Student: What surface does this nanobody cover on its target, a DUF3562 domain-containing protein from Intrasporangiaceae?

Target: MTGVDEATALEQVRQGLSARFPTVAPSTVRAVVDDVYAVLDGPVRDYVPLLVERASRDRLRELAKRSGDRQRLVGSGPSGG

Starting nanobody: QVQLQESGGGLVQAGGSLRLSCAASGTTLSDAILGWYRQAPGKERELVAGISDGGFTSYADSVKSRFTISRDNAKNTVYLQMNSLKPEDTAVYYCAALFPRDRIIEYWGQGTQVTVSS

This is the structural model for those sequences.
């Protein structure tokens, strides 16, 4: 439950978000997660991975929406699943 | 107002299992980050498990693979399934709900005692 745990948890956040937003490049996911983490303010270290996951998910949702809108306009193909 | 009520604590033999529940009233938990903390006598309160509103979970190393946090938004409840209990898991367990809005707002339950006998 140390700094190593936080780094591991943040990598799990990145992996989970990449899976949730497959139309967003993993490098973009990493950049969003890192940006959210860098500006996180407050004394609640216990919740850092959860707060980062939530804020990053919100940003990625908007990015995926804009990318999806452009994808639908250019080529309407069936989505997975 | 907002209230969180834990239940499911008690006395259990080492190796046993317990399931804690925390039901909320006065608010909806569906957009909250939820956590289970524990505090043993003479120790600081520690987060043992957390779950985001999107379902991402995080666990303390000391409970990983033995404890599982889950949420049922329809019942406005968060759960902690505790398996393979050890005497060192003896503590008062608290649920917490965190609403990260313009300001972080955090609510706490009153706690439920878990005692694991050897």
């Amino acid at each position: 439950m140390t700094g190593v745990d936080e780094a591991t948890a943040l990598e799990q956040v990145r992996q989970g978000l990449s899976a949730r937003f497959p139309t967003v490049a993993p490098s973009t996911v990493r950049a969003v997660v890192d940006d959210v983490y860098a500006v996180l303010d407050g004394p609640v270290r216990d919740y850092v991975p959860l707060l980062v996951e939530r804020a990053s998910r919100d940003r990625l949702r908007e990015l995926a929406k804009r990318s999806g809108d452009r994808q639908r306009l250019v080529g309407s193909g069936p989505s997975g699943g | 107002q907002v209230q969180l009520q834990e239940s499911g604590g008690g006395l259990v033999q080492a190796g046993g299992s317990l399931r804690l529940s925390c039901a909320a009233s006065g608010t909806t938990l569906s957009d909250a980050i939820l956590g289970w903390y524990r505090q043993a006598p003479g120790k600081e309160r520690e987060l043992v498990a957390g779950i985001s509103d999107g379902g991402f979970t995080s666990y303390a190393d000391s409970v990983k693979s033995r404890f599982t946090i889950s949420r049922d938004n329809a019942k406005n409840t968060v759960y902690l399934q505790m398996n393979s209990l050890k005497p060192e898991d003896t503590a008062v367990y608290y649920c917490a709900a965190l609403f990260p809005r313009d300001r972080i707002i955090e609510y706490w339950g009153q706690g439920t005692q878990v005692t694991v006998s050897s």

Tutor: It covers a largely hydrophobic patch around target Y47, P49, L50 and L51, bordered by charged D46, E53, R54 and R57. Numbering is sequential along each chain, with no antibody scheme. All structures and binding effects here are predictions, not experimental measurements.

Student: The first design swaps I33Y/G54Y in the binder. I33 in CDR1 rests on target Y47, L50 and L51, and G54 in CDR2 makes a backbone hydrogen bond to target R20. What happens?

Tutor: The pair is computed to be strongly unfavorable, with no reliable pose. Two added rings may be hard to fit in this setting. The starting sequence remains the parent, our best design so far.

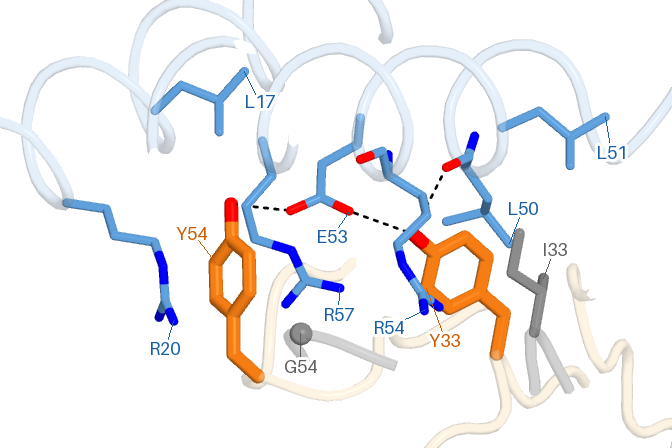
I33Y/G54Y near target R20, L50, L51 and R54, with old side chains gray, new ones orange and target residues blue. In every panel, a dashed line is a polar contact in that particular model; only those that persist from model to model count as bonds in the text.

Student: What about D31F/F56L? Binder D31 hydrogen-bonds through its backbone to target R54, while F56 in CDR2 lies against target Q12, V13, P49, L50 and E53.

Tutor: That is computed to be unfavorable, and the pose is uncertain. Leucine may cover less of that broad surface than a ring does.

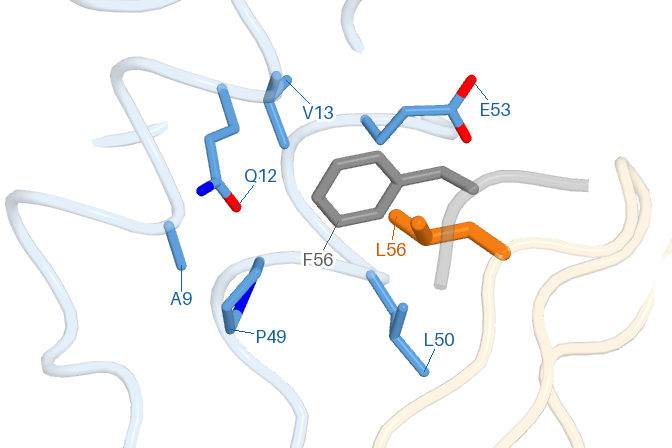
F56L beside target Q12, V13, P49 and L50.

Student: And G54R/F56H, changing the glycine by target R20 and that same ring?

Tutor: It is computed to be very unfavorable, without a trustworthy pose. Arginine may be repelled by the target's arginines, and histidine is rather polar for the hydrophobic patch.

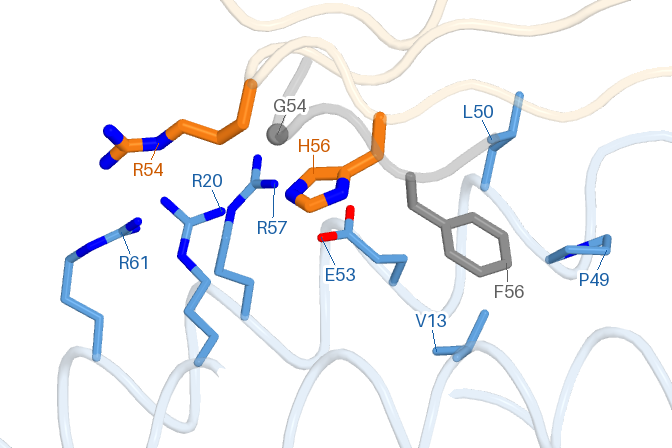
G54R/F56H among target R20, L50, E53 and R57.

Student: In CDR3, A96 grazes target Y47, and L98 contacts target Y47 and L51. How does A96W/L98F fare?

Tutor: Those swaps are computed to be unfavorable. No dependable pose emerges, so crowding around target Y47 is only a guess.

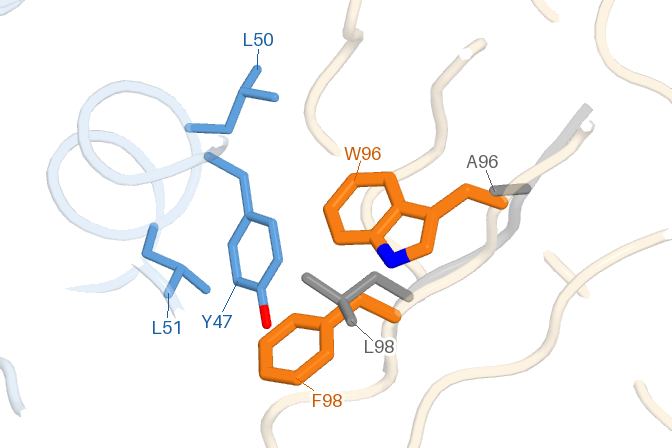
A96W/L98F around target Y47, L50 and L51.

Student: I33V/L98M changes two residues that both touch target Y47 and L51. What is the effect?

Tutor: It too is computed to be unfavorable, with an unsettled pose. Both stay hydrophobic, so shape may matter here.

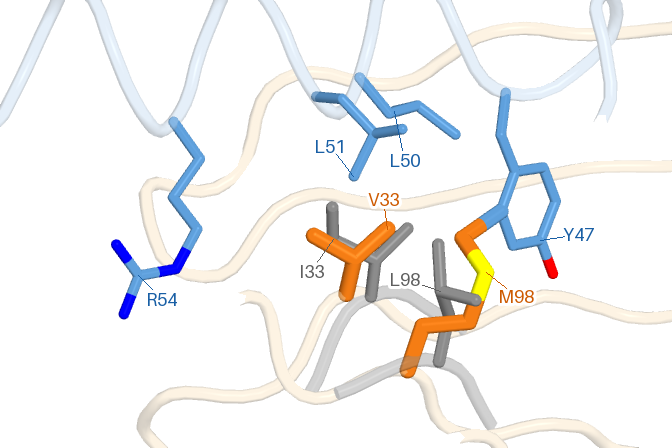
I33V/L98M beside target Y47, L50 and L51.

Student: How about I51A/F56W? Binder I51 only brushes target L50, whereas F56 lies against it.

Tutor: The design is computed to be unfavorable, and its placement is unclear. Tryptophan may be oversized, or alanine may weaken the support beneath CDR2.

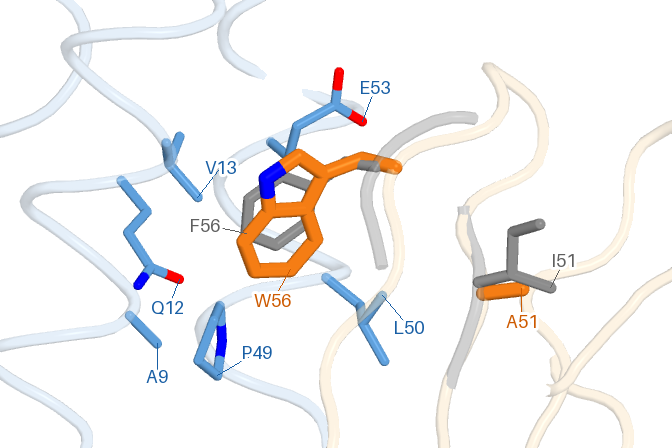
I51A/F56W near target V13, P49 and L50.

Student: L98R/E106K replaces the leucine on target Y47 and L51, plus a CDR3 glutamate that skims Y47. Does it help?

Tutor: No, it is computed to be unfavorable and gives no firm pose. Positive charges may suit this hydrophobic spot poorly.

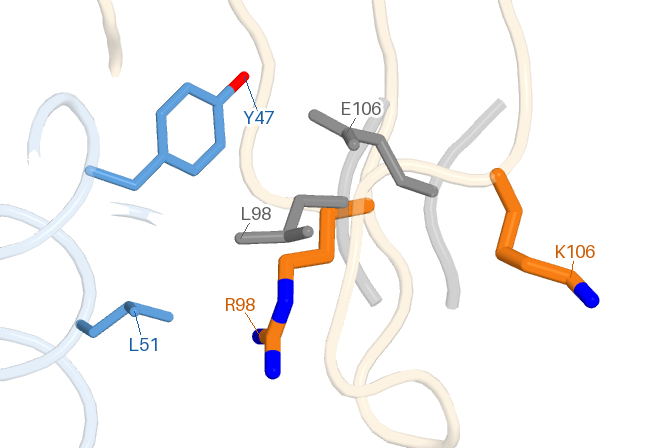
L98R/E106K by target Y47 and L51.

Student: And I33V/F56H, at two residues that both lean on target L50?

Tutor: This combination is computed to be heavily unfavorable, again lacking a credible pose. Both designs with binder H56 fall far, hinting that polarity there is costly, though neither isolates it.

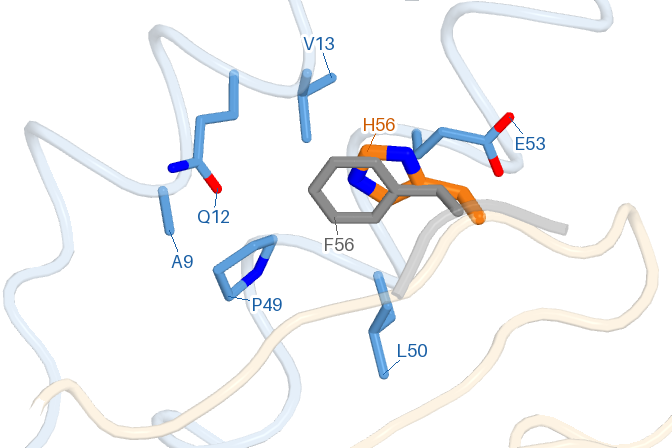
F56H facing target V13, P49, L50 and E53.

Student: What does S52N/P100E do? S52 in CDR2 hydrogen-bonds to target E53, and P100 in CDR3 sits on target L51 and R54.

Tutor: It is computed to be strongly favorable and becomes the parent. Binder N52 keeps the E53 bond, packs against target L50 and hydrogen-bonds to its backbone. Binder E100 touches target L51, and G54 loses its bond to target R20. The longer amide plausibly anchors CDR2 better, but the two swaps share the credit.

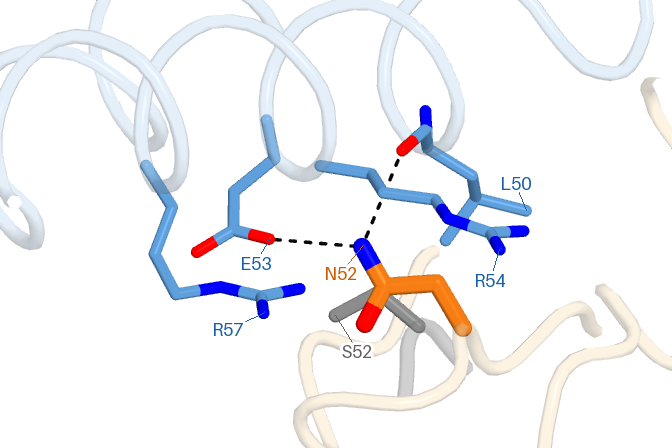
S52N beside target L50 and E53.

Student: In this parent, binder G54 hardly reaches target R57, and S58 contacts target L50. What about G54Y/S58M?

Tutor: That is computed to be favorable, so both swaps carry forward. Binder Y54 lies along target R54, R57, D58 and R61, hydrogen-bonding to the last two. Binder M58 spreads over target V4, Y47, P49 and L50. The added coverage probably outweighs a lost salt bridge between binder D53 and target R57.

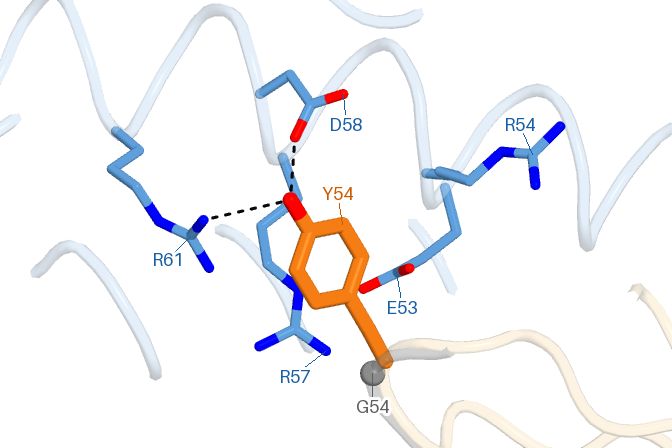
G54Y along target R54, R57, D58 and R61.

Student: Then Y54F/M58F, altering the tyrosine bonded to target D58 and R61 and the methionine over target V4 and L50?

Tutor: The change is computed to be sharply unfavorable. Binder F54 still packs but, lacking a hydroxyl, loses the hydrogen bonds. Binder F58 reaches target A9 while leaving V4 and Y47, and binder D61 nears the like-charged target D5. Any of these could contribute.

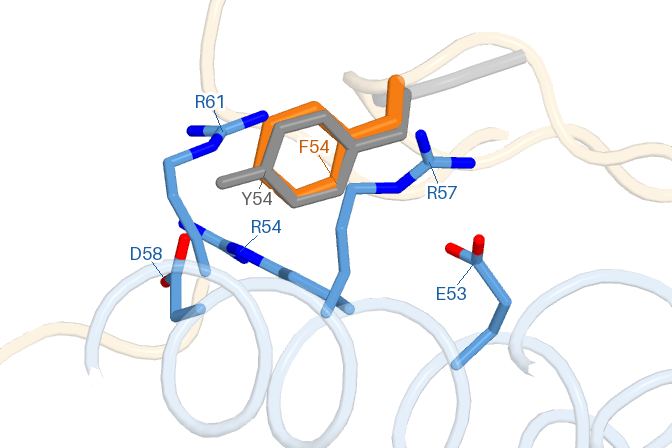
Y54F beside target R57, D58 and R61.

Student: N52D/A96V changes the asparagine bonded to target L50 and E53, and the alanine at the edge of target Y47. How does it compare?

Tutor: Against the parent it is computed to be very unfavorable, with no convincing pose. Aspartate lacks the amide's hydrogen-bond donor and probably repels target E53.

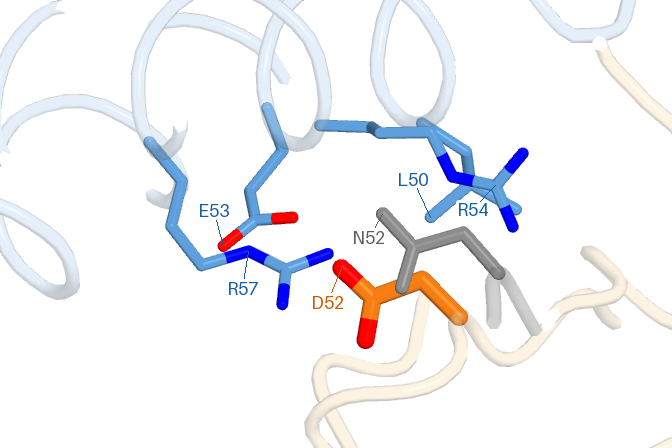
N52D near target L50 and E53.

Student: And N52D/Y54Q, changing that asparagine along with the ring on target R54 and R57?

Tutor: This is also computed to be strongly unfavorable, and the pose is unresolved. The same charge conflict may apply, and glutamine offers less packing surface.

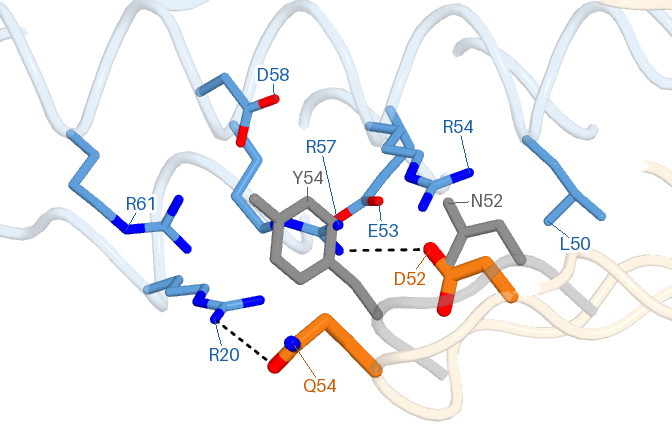
N52D/Y54Q near target E53, R54, R57 and D58.

Student: What about G35P/N52L? G35 in CDR1 lightly touches target Y47, and binder N52 has its bonds to target L50 and E53.

Tutor: Together they are computed to be highly unfavorable, leaving the pose in doubt. Leucine's side chain cannot hydrogen-bond, and proline may distort the strand.

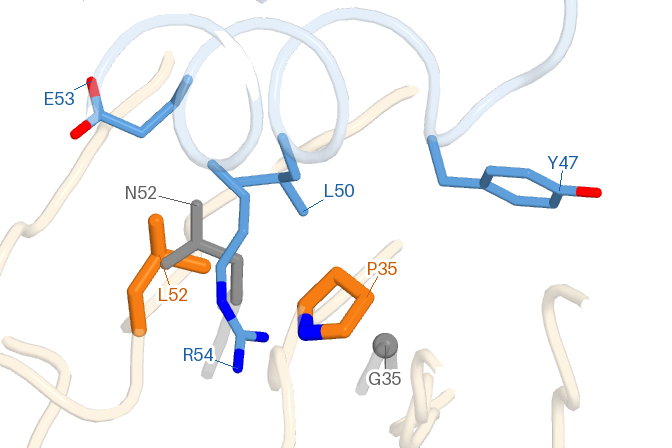
G35P/N52L by target Y47, L50 and E53.

Student: Binder A96 just meets target Y47, and E106 skims target V44 and Y47. What comes of A96Y/E106R?

Tutor: It is computed to be markedly unfavorable. Binder Y96 does pack on target Y47, but R106 only brushes target P43 and V44. Binder Y54 stops packing on target R61, and M58 on target Y47. These small shifts don't clearly explain so large a drop.

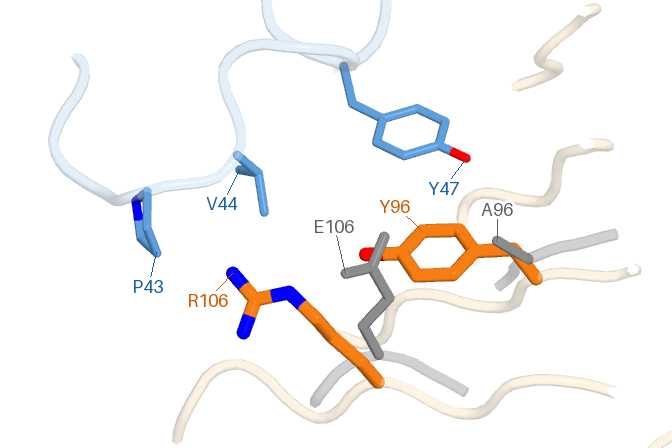
A96Y/E106R beside target P43, V44 and Y47.

Student: And I33Y/E106Q? Binder I33 now touches target Y47, L50, L51 and R54, with E106 still at the fringe of V44 and Y47.

Tutor: The pair is computed to be strongly favorable, giving a new parent. Binder Y33 keeps the same partners, while Q106 packs on target V44 and Y47 and hydrogen-bonds to Y47. Framework E46 and L47 gain hydrogen bonds to the backbone of target G3 and V4. Binder Y54 and M58 shed the same packing as in the previous design, so those losses need not be costly. The neutral amide may settle closer to the patch, though neither swap is isolated. Both tyrosines from the first design are now present, so context seems to matter.

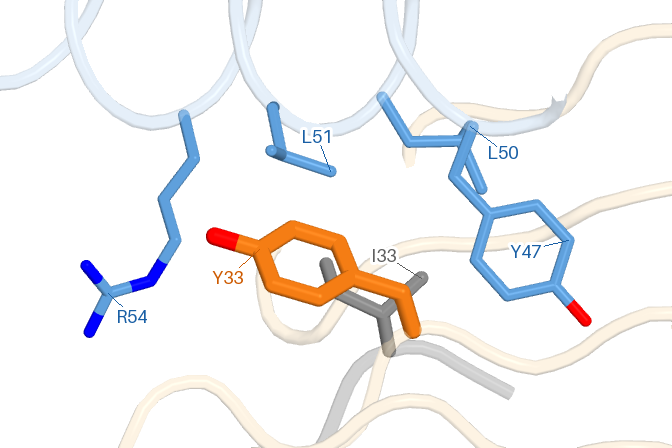
I33Y against target Y47, L50, L51 and R54.

Student: What about Y54E/E100Q? Binder Y54 packs on target R54, R57 and D58 and bonds to D58 and R61, while E100 now forms a salt bridge with target R54.

Tutor: That is computed to be about neutral, so the parent stays. Binder E54 forms salt bridges with target R20, R57 and R61. Binder Q100 still packs on target R54 but loses the bridge, and framework contacts with the target's N-terminus rearrange. Gains and losses may cancel.

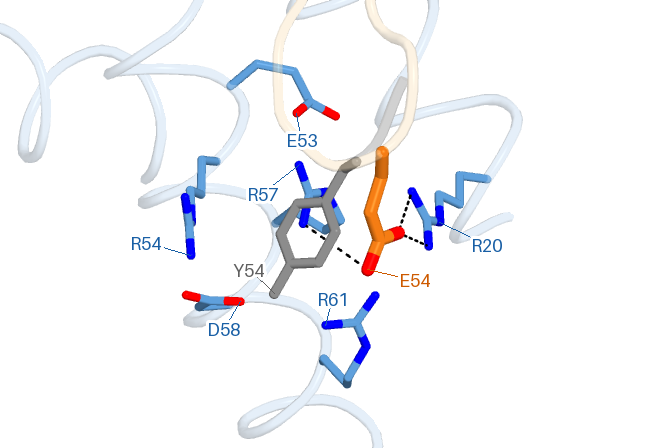
Y54E among target R20, R57 and R61.

Student: Which design is best overall?

Tutor: The one carrying I33Y/S52N/G54Y/S58M/P100E/E106Q, computed to be far more favorable than the start, with a confidently predicted interface.

Its sequence: QVQLQESGGGLVQAGGSLRLSCAASGTTLSDAYLGWYRQAPGKERELVAGINDYGFTMYADSVKSRFTISRDNAKNTVYLQMNSLKPEDTAVYYCAALFERDRIIQYWGQGTQVTVSS

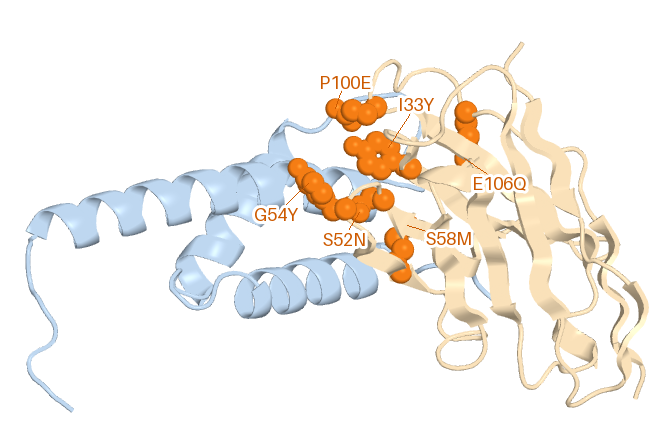
The final complex, with the target pale blue, the binder pale orange and side chains that differ from the start as orange spheres.

Student: So what does this target want from a binder?

Tutor: The predictions favor hydrophobic cover over target Y47, P49 and L50, supplied by binder Y33, F56, M58 and L98. They favor neutral amides at binder 52, bonding to target E53 and the L50 backbone, and at 106, bonding to target Y47. Binder Y37 holds target D46, and framework E46 and L47 engage the N-terminus. Facing the target's arginines, binder 54 suits a side chain that makes polar contacts, such as tyrosine or perhaps glutamate, with acidic D53 and E100 pairing with target R54.

The predictions disfavor designs with aspartate or leucine at binder 52, replacements for F56 or L98, larger residues at 96, or positive charges at 54, 98 or 106. Since the swaps all come in pairs, each preference remains an inference.